Engineer: The target is a lipocalin-like domain-containing protein from Lasiodiplodia.

Target sequence: MHPENALSLLVGTWSLLNISSTQNGVPNLDPGLGPHPTGLVHYHPDGYMAAVLASTTPQDRPKNLTWQDRAPRADADWARVGEHSIAYTGPYRLNASVPVVATERGVEGQVVHGPLDVATLPSFMGTYQPRDFELVFCGGNRTGGEGTLLQLHSDLGKGTKMSLWWEKV

Starting minibinder: SRRRFRGLSGAELEAVADRQKPHAKRIQAMVDNGASEEEVAAELRRIVIGYPNGIEVVIEYHINEHPEQRDLLESILELALQ

Predicted starting complex, target first:
Amino acid sequence: MHPENALSLLVGTWSLLNISSTQNGVPNLDPGLGPHPTGLVHYHPDGYMAAVLASTTPQDRPKNLTWQDRAPRADADWARVGEHSIAYTGPYRLNASVPVVATERGVEGQVVHGPLDVATLPSFMGTYQPRDFELVFCGGNRTGGEGTLLQLHSDLGKGTKMSLWWEKV
Amino acid sequence: SRRRFRGLSGAELEAVADRQKPHAKRIQAMVDNGASEEEVAAELRRIVIGYPNGIEVVIEYHINEHPEQRDLLESILELALQ
């Protein structure tokens, strides 16, 4: 598949369906995002992406915290918010070293996010975040299975790998 | 856009994705059994209705697996996209 055609398939807004995580190949619960996170990833035609993800676990989401709460007694709530959400932006491109391949299920390749230029986690600033992807075209609008699915895989280092399923909005 | 996959587990989503594999196998089986180009094009439309990019992906997969069938598969693609 031609690279520019593969990029056009990624364009749009994707809503997070679920995550899975492994530590050294063993399934584990991601301590940041928890079992049922919410999120969006956007791939804009102008070549920029944005991702926002957060836990939905109520104790990770202190609802009484306001933007103005800056006294030391709010520190634990800010830590909860900071530990259980993540957002970042930057340009995106296909990795030319990873061919885009049509498969029995759809299309596979690698998208690279970066260099990241806004990030809630400062260690992400200026980095490149490769994501193996699979796009799946789940039938037409008359079958009740209509939709496009995206799976993104990340290697966070230290034996941690994540896989995220997304549906197109 | 409707949210068709909300609430599905990772295993259920893998199963949804895997349901696309029999569609690819059926297309090749039809070609191998001598189905007409028009019959194959109609089946492609049926399995990926409303998704012309899906039709192109399925055909590209088959061309990659059977490069000697390129001319036939491109003809089928043109019929399917009419």

Analyst: All structures and binding changes here come from a computational model judging predicted interfaces, not from measurement.

Engineer: Suppose the binder takes K25→E. What happens to binding?

Analyst: It probably weakens sharply. K25, in the binder's first helix, only grazes target E104, and the candidate has no reliable bound structure. Putting a negative charge near E104 may turn attraction into repulsion.

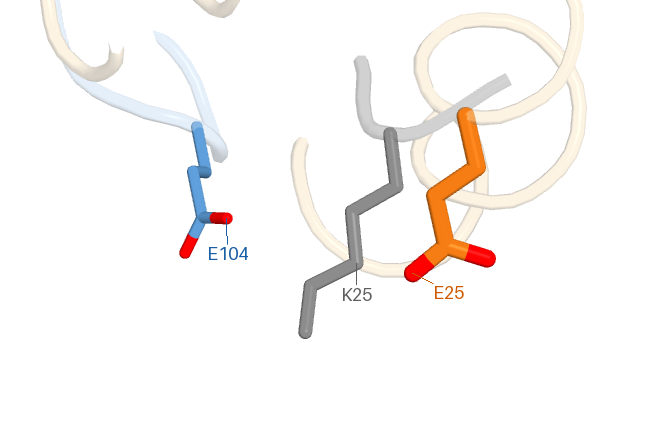
K25→E near target E104, with the old side chain gray, the new one orange and target residues blue. In every panel, a dashed line is a polar contact in that particular model; the description keeps to bonds found in a majority of the models.

Engineer: Do R4→Q and R6→N together hold the target more firmly?

Analyst: No, far less firmly in the model. In the binder's opening loop, R4 lies against target G144 and E146 and hydrogen-bonds to E146 and E167, while R6 brushes target L17 and E167. Their replacements cannot be placed confidently. Lost positive charge may matter, at either position.

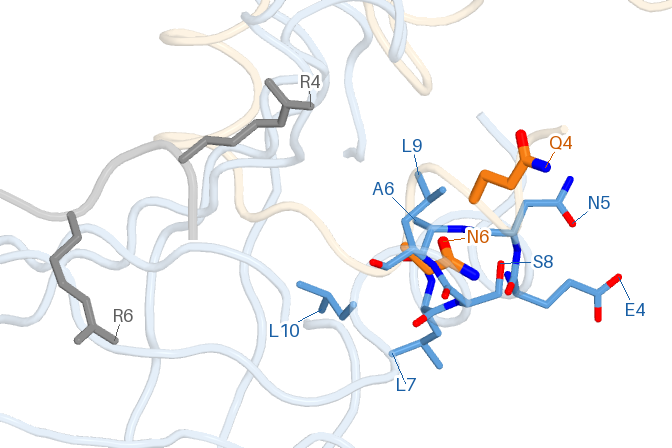
R4→Q and R6→N, with target residues E4 through L10.

Engineer: Could I49→Q with N64→W boost affinity?

Analyst: No, predicted binding drops. The binder's loop residue I49 rests on target G140, and its N64, in the third helix, just reaches target A102. The new arrangement is uncertain, and neither replacement can be singled out.

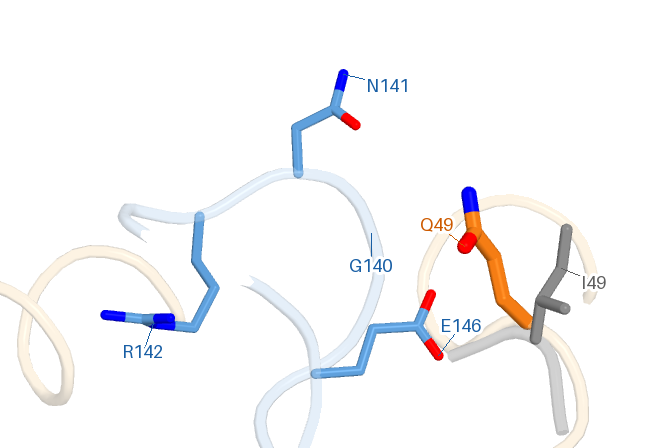
I49→Q, with target G140, N141, R142 and E146.

Engineer: E60→D: keep or toss?

Analyst: Either; computed binding is about the same, so the starting design remains the current lead. E60, in the binder's third helix, touches target M1 and A102 and hydrogen-bonds to the M1 backbone. The shorter aspartate loses that bond and scarcely reaches either residue, suggesting these contacts contribute little.

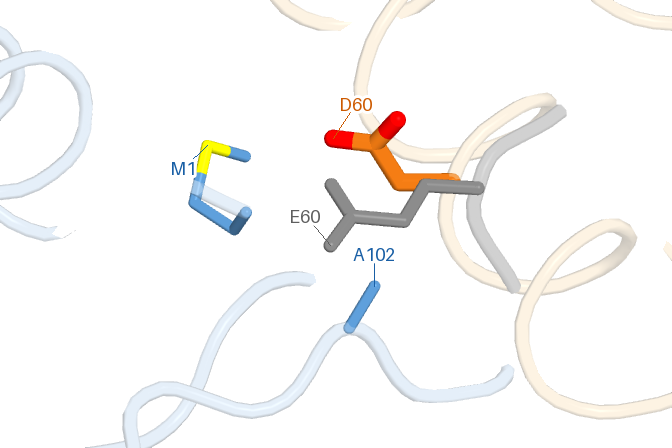
E60→D, with target M1 and A102.

Engineer: What happens if L13→Y is introduced?

Analyst: Binding is expected to fall steeply. L13, in the binder's first helix, nestles against a hydrophobic patch of target L17, L149 and W165. No dependable pose emerges with tyrosine, whose larger ring and polar hydroxyl may not fit there.

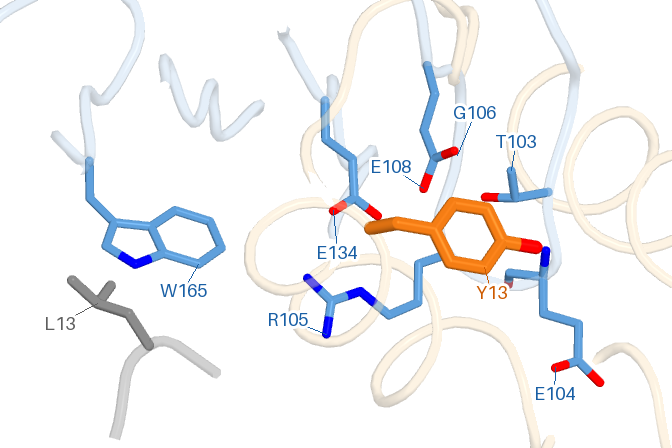
L13→Y, with target residues including E104, R105, E134 and W165.

Engineer: Does N53→V leave the target more firmly bound than the current lead does?

Analyst: Yes, more firmly by prediction, and it is carried forward. N53, in the binder's third helix, contacts target L9. Valine keeps that contact and adds target F137, while binder Q20 gains contact with target V136. A compact nonpolar side chain plausibly suits the leucine and phenylalanine better than an amide does.

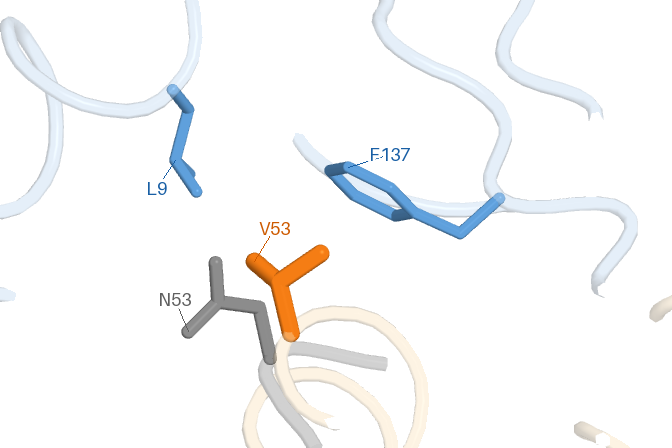
N53→V, with target L9 and F137.

Engineer: Could A17→E plus Y51→R strengthen binding?

Analyst: No, modelled binding is much weaker. A17, in the binder's first helix, sits against target R105 and V136. Binder loop residue Y51 touches target F137, G139 and E146 and hydrogen-bonds to T148. Glutamate might crowd the alanine's space, or arginine might forfeit the ring's packing, but the candidate's pose is too uncertain to tell.

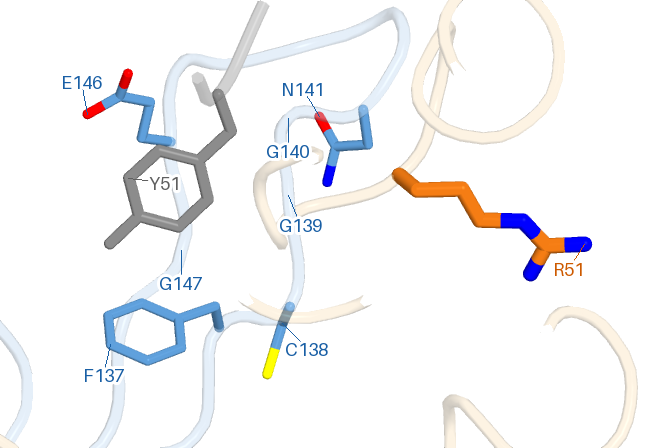
Y51→R, with target F137 through N141, E146 and G147.

Engineer: V48→F with Y51→N: keep or toss?

Analyst: Keep; predicted binding improves, and both join the current lead. In this binder loop, V48 only skims target G139, whereas phenylalanine lies against C138 and G139. Binder N51 retains the contact with target F137 and the bond to T148, adding hydrogen bonds to the C138 and G147 backbones. Binder Q20 also gains contact with target C138 and a bond to the G139 backbone. Both packing and hydrogen bonding may help, so neither replacement gets sole credit.

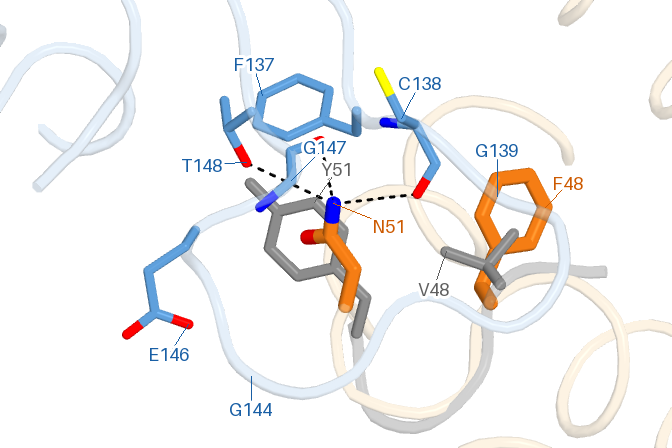
V48→F and Y51→N, with target residues including F137, C138, G139, G147 and T148.

Engineer: Suppose R4→D and D18→A go in together. What follows?

Analyst: A large predicted loss, with no trustworthy pose. Binder R4 now bonds to target E167 through its backbone, and D18, in the binder's first helix, forms a salt bridge with target R105. Alanine cannot make that bridge, and aspartate may repel E167. Either could be responsible.

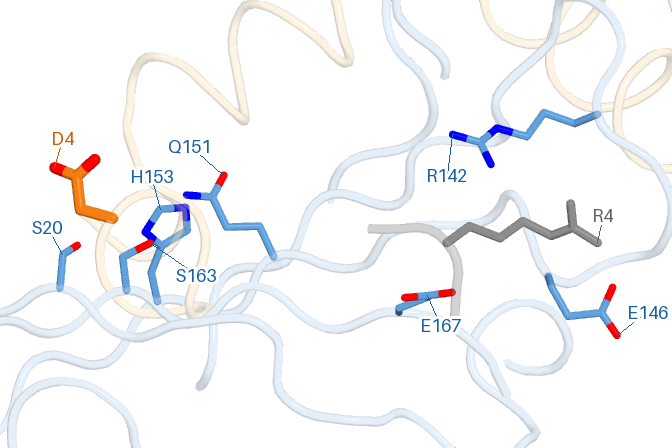
R4→D, with target residues including R142, E146 and E167.

Engineer: Is the target held more firmly with N51→M?

Analyst: No, much less firmly, the model predicts. It cannot settle on a complex, but methionine lacks the amide that lets binder N51 hydrogen-bond around target C138, G147 and T148. Tyrosine also bonds to T148, so hydrophobic contact alone seems insufficient here.

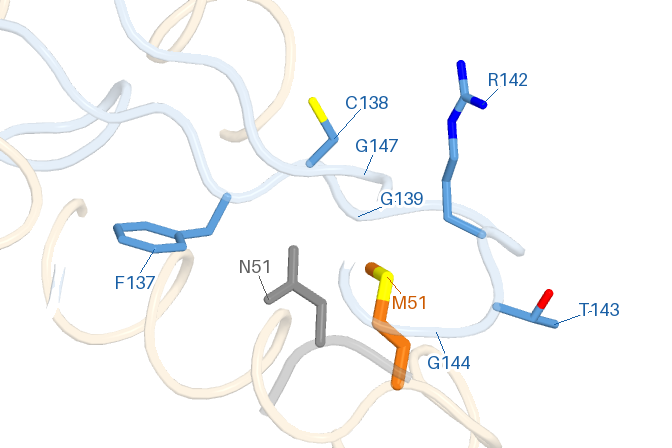
N51→M, with target residues including F137, C138, G139 and G147.

Engineer: Could D18→N raise affinity?

Analyst: No, predicted affinity falls sharply, and the binder's placement becomes doubtful. Asparagine keeps roughly the shape of aspartate but lacks the charge for a salt bridge with target R105. That charge therefore looks important, consistent with the earlier candidate containing alanine here.

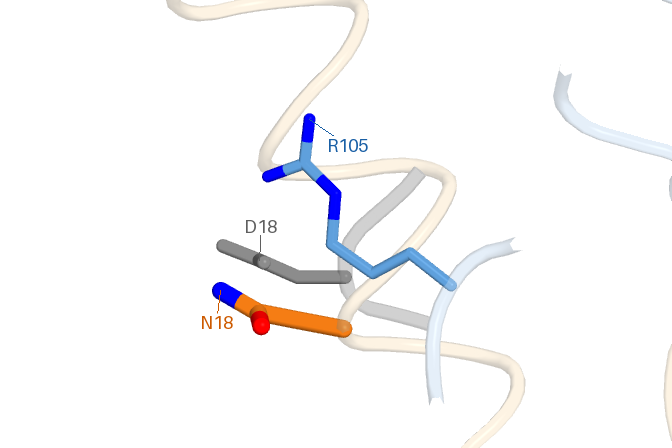
D18→N, with target R105.

Engineer: I49→S with E60→Q: keep or toss?

Analyst: Toss; computed binding is far worse. In the current lead, binder I49 leans on target R142, and binder E60 still meets target M1 and A102. The new contacts are unresolved. Serine offers less packing surface, and glutamine removes a charge that the tolerated aspartate retains, so either might contribute.

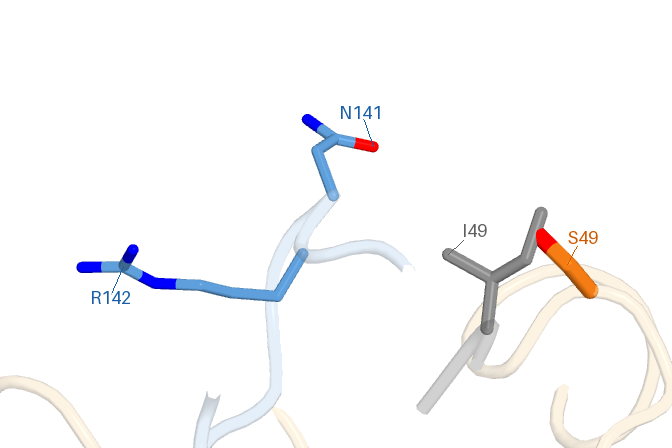
I49→S, with target N141 and R142.

Engineer: What would I49→F do on its own?

Analyst: It would probably weaken binding greatly. The binder's contact with target R142 gives way to no convincing bound model. Phenylalanine is hydrophobic too, so this loop position may depend on isoleucine's size and branched shape.

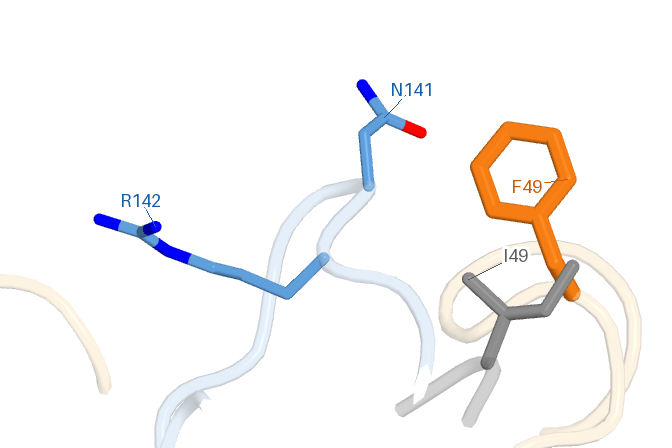
I49→F, with target N141 and R142.

Engineer: Does V53→M give a firmer hold than the current lead?

Analyst: No, a far looser one is predicted. Binder V53 fits against target L9 and F137, while the methionine candidate cannot be positioned reliably. Methionine is longer than both valine and asparagine, which suggests limited room.

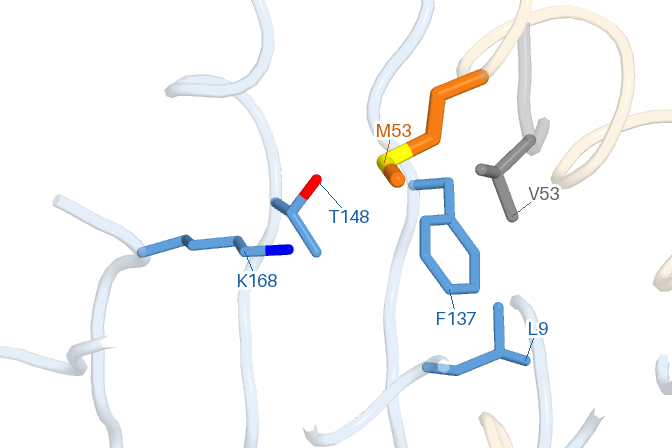
V53→M, with target L9, F137, T148 and K168.

Engineer: Could R4→E improve affinity?

Analyst: No, the model expects a steep drop and offers no secure pose. Binder R4's bond to target E167 uses its backbone, so that contact alone doesn't explain it. Repulsion from target E146 and E167 might, and every candidate giving up this positive charge fares much worse.

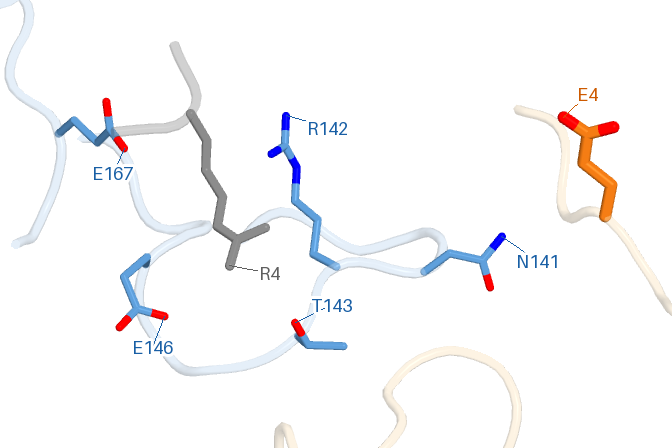
R4→E, with target N141, R142, T143, E146 and E167.

Engineer: R6→K: keep or toss?

Analyst: Toss; predicted binding worsens greatly despite the conserved charge. Binder R6 lightly touches target S15, L17 and E167. With lysine, the binder shifts, and its K6 backbone hydrogen-bonds to target W165. The shift may be costly, but the local contacts don't explain so large a loss.

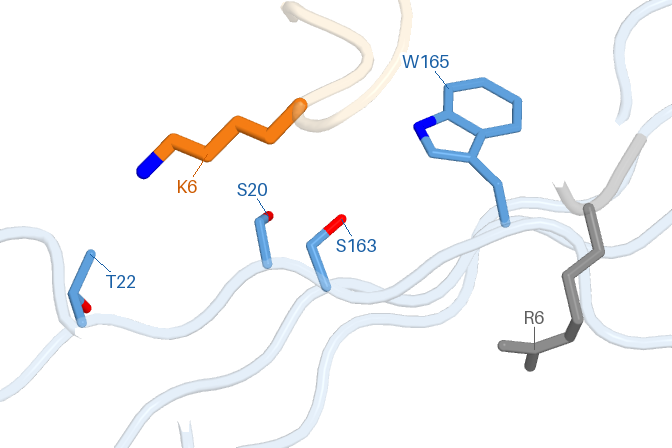
R6→K, with target S20, T22, S163 and W165.

Engineer: Suppose F48→L is introduced. How does binding respond?

Analyst: It is predicted to improve, making this the current lead. Leucine keeps phenylalanine's contact with target C138 but gives up G139. Binder R4 gains a hydrogen bond to that glycine's backbone as binder Q20 loses one. A backbone bond to target G140 passes from binder I47 to I49, which also rests against it, and binder V53 leaves target L9. With such mixed changes the cause is unclear, though the smaller side chain may let the loops settle together better.

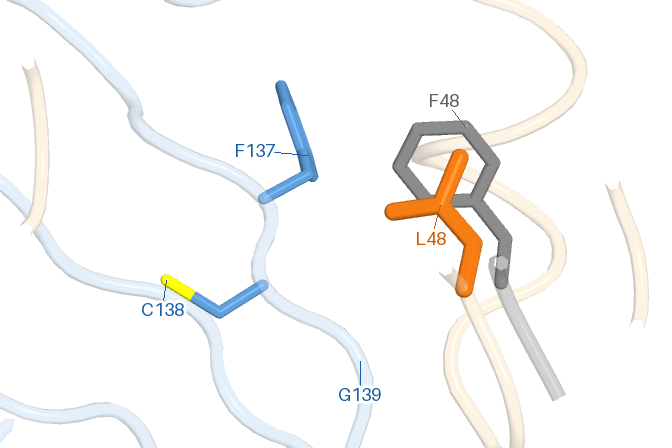
F48→L, with target F137, C138 and G139.

Engineer: Which design is best overall?

Analyst: The one carrying V48→L, Y51→N and N53→V, which is predicted to bind far better than the start, with a confidently modelled interface.

Final sequence: SRRRFRGLSGAELEAVADRQKPHAKRIQAMVDNGASEEEVAAELRRILIGNPVGIEVVIEYHINEHPEQRDLLESILELALQ

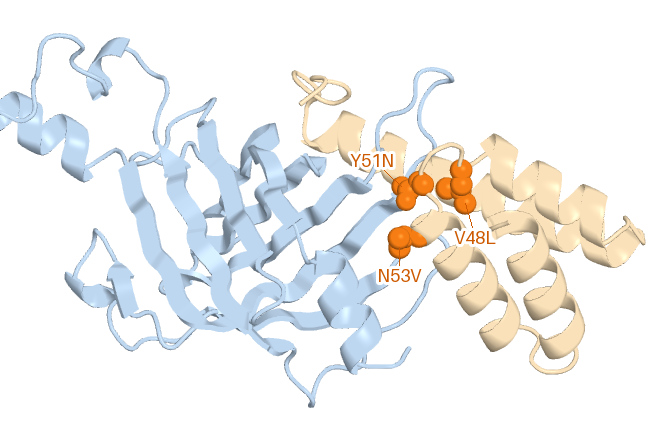
The final complex, with the target pale blue, the binder pale orange and side chains that differ from the start as orange spheres.

Engineer: What does this target want from a binder?

Analyst: The predictions favor a close fit along target F137 through G140. On the binder, that means leucine at 48, isoleucine at 49, a hydrogen-bonding asparagine at 51 facing target T148 and the C138 backbone, and a compact valine at 53 against target F137.

They also favor keeping binder L13 on the hydrophobic patch of target L17, L149 and W165, a negative charge at binder 18 opposite target R105, and the binder's R4, R6 and K25. Binder F5, V57 and Y61 add packing, and its E14 also pairs with target R105, though these positions are untested. Binder position 60 accepts either acidic residue.

On the binder, the predictions argue against glutamate at 4 or 25, neutralizing 18, aromatic rings at 13 or 49, and methionine at 51 or 53. Even lysine for arginine at 6 carries a large predicted cost.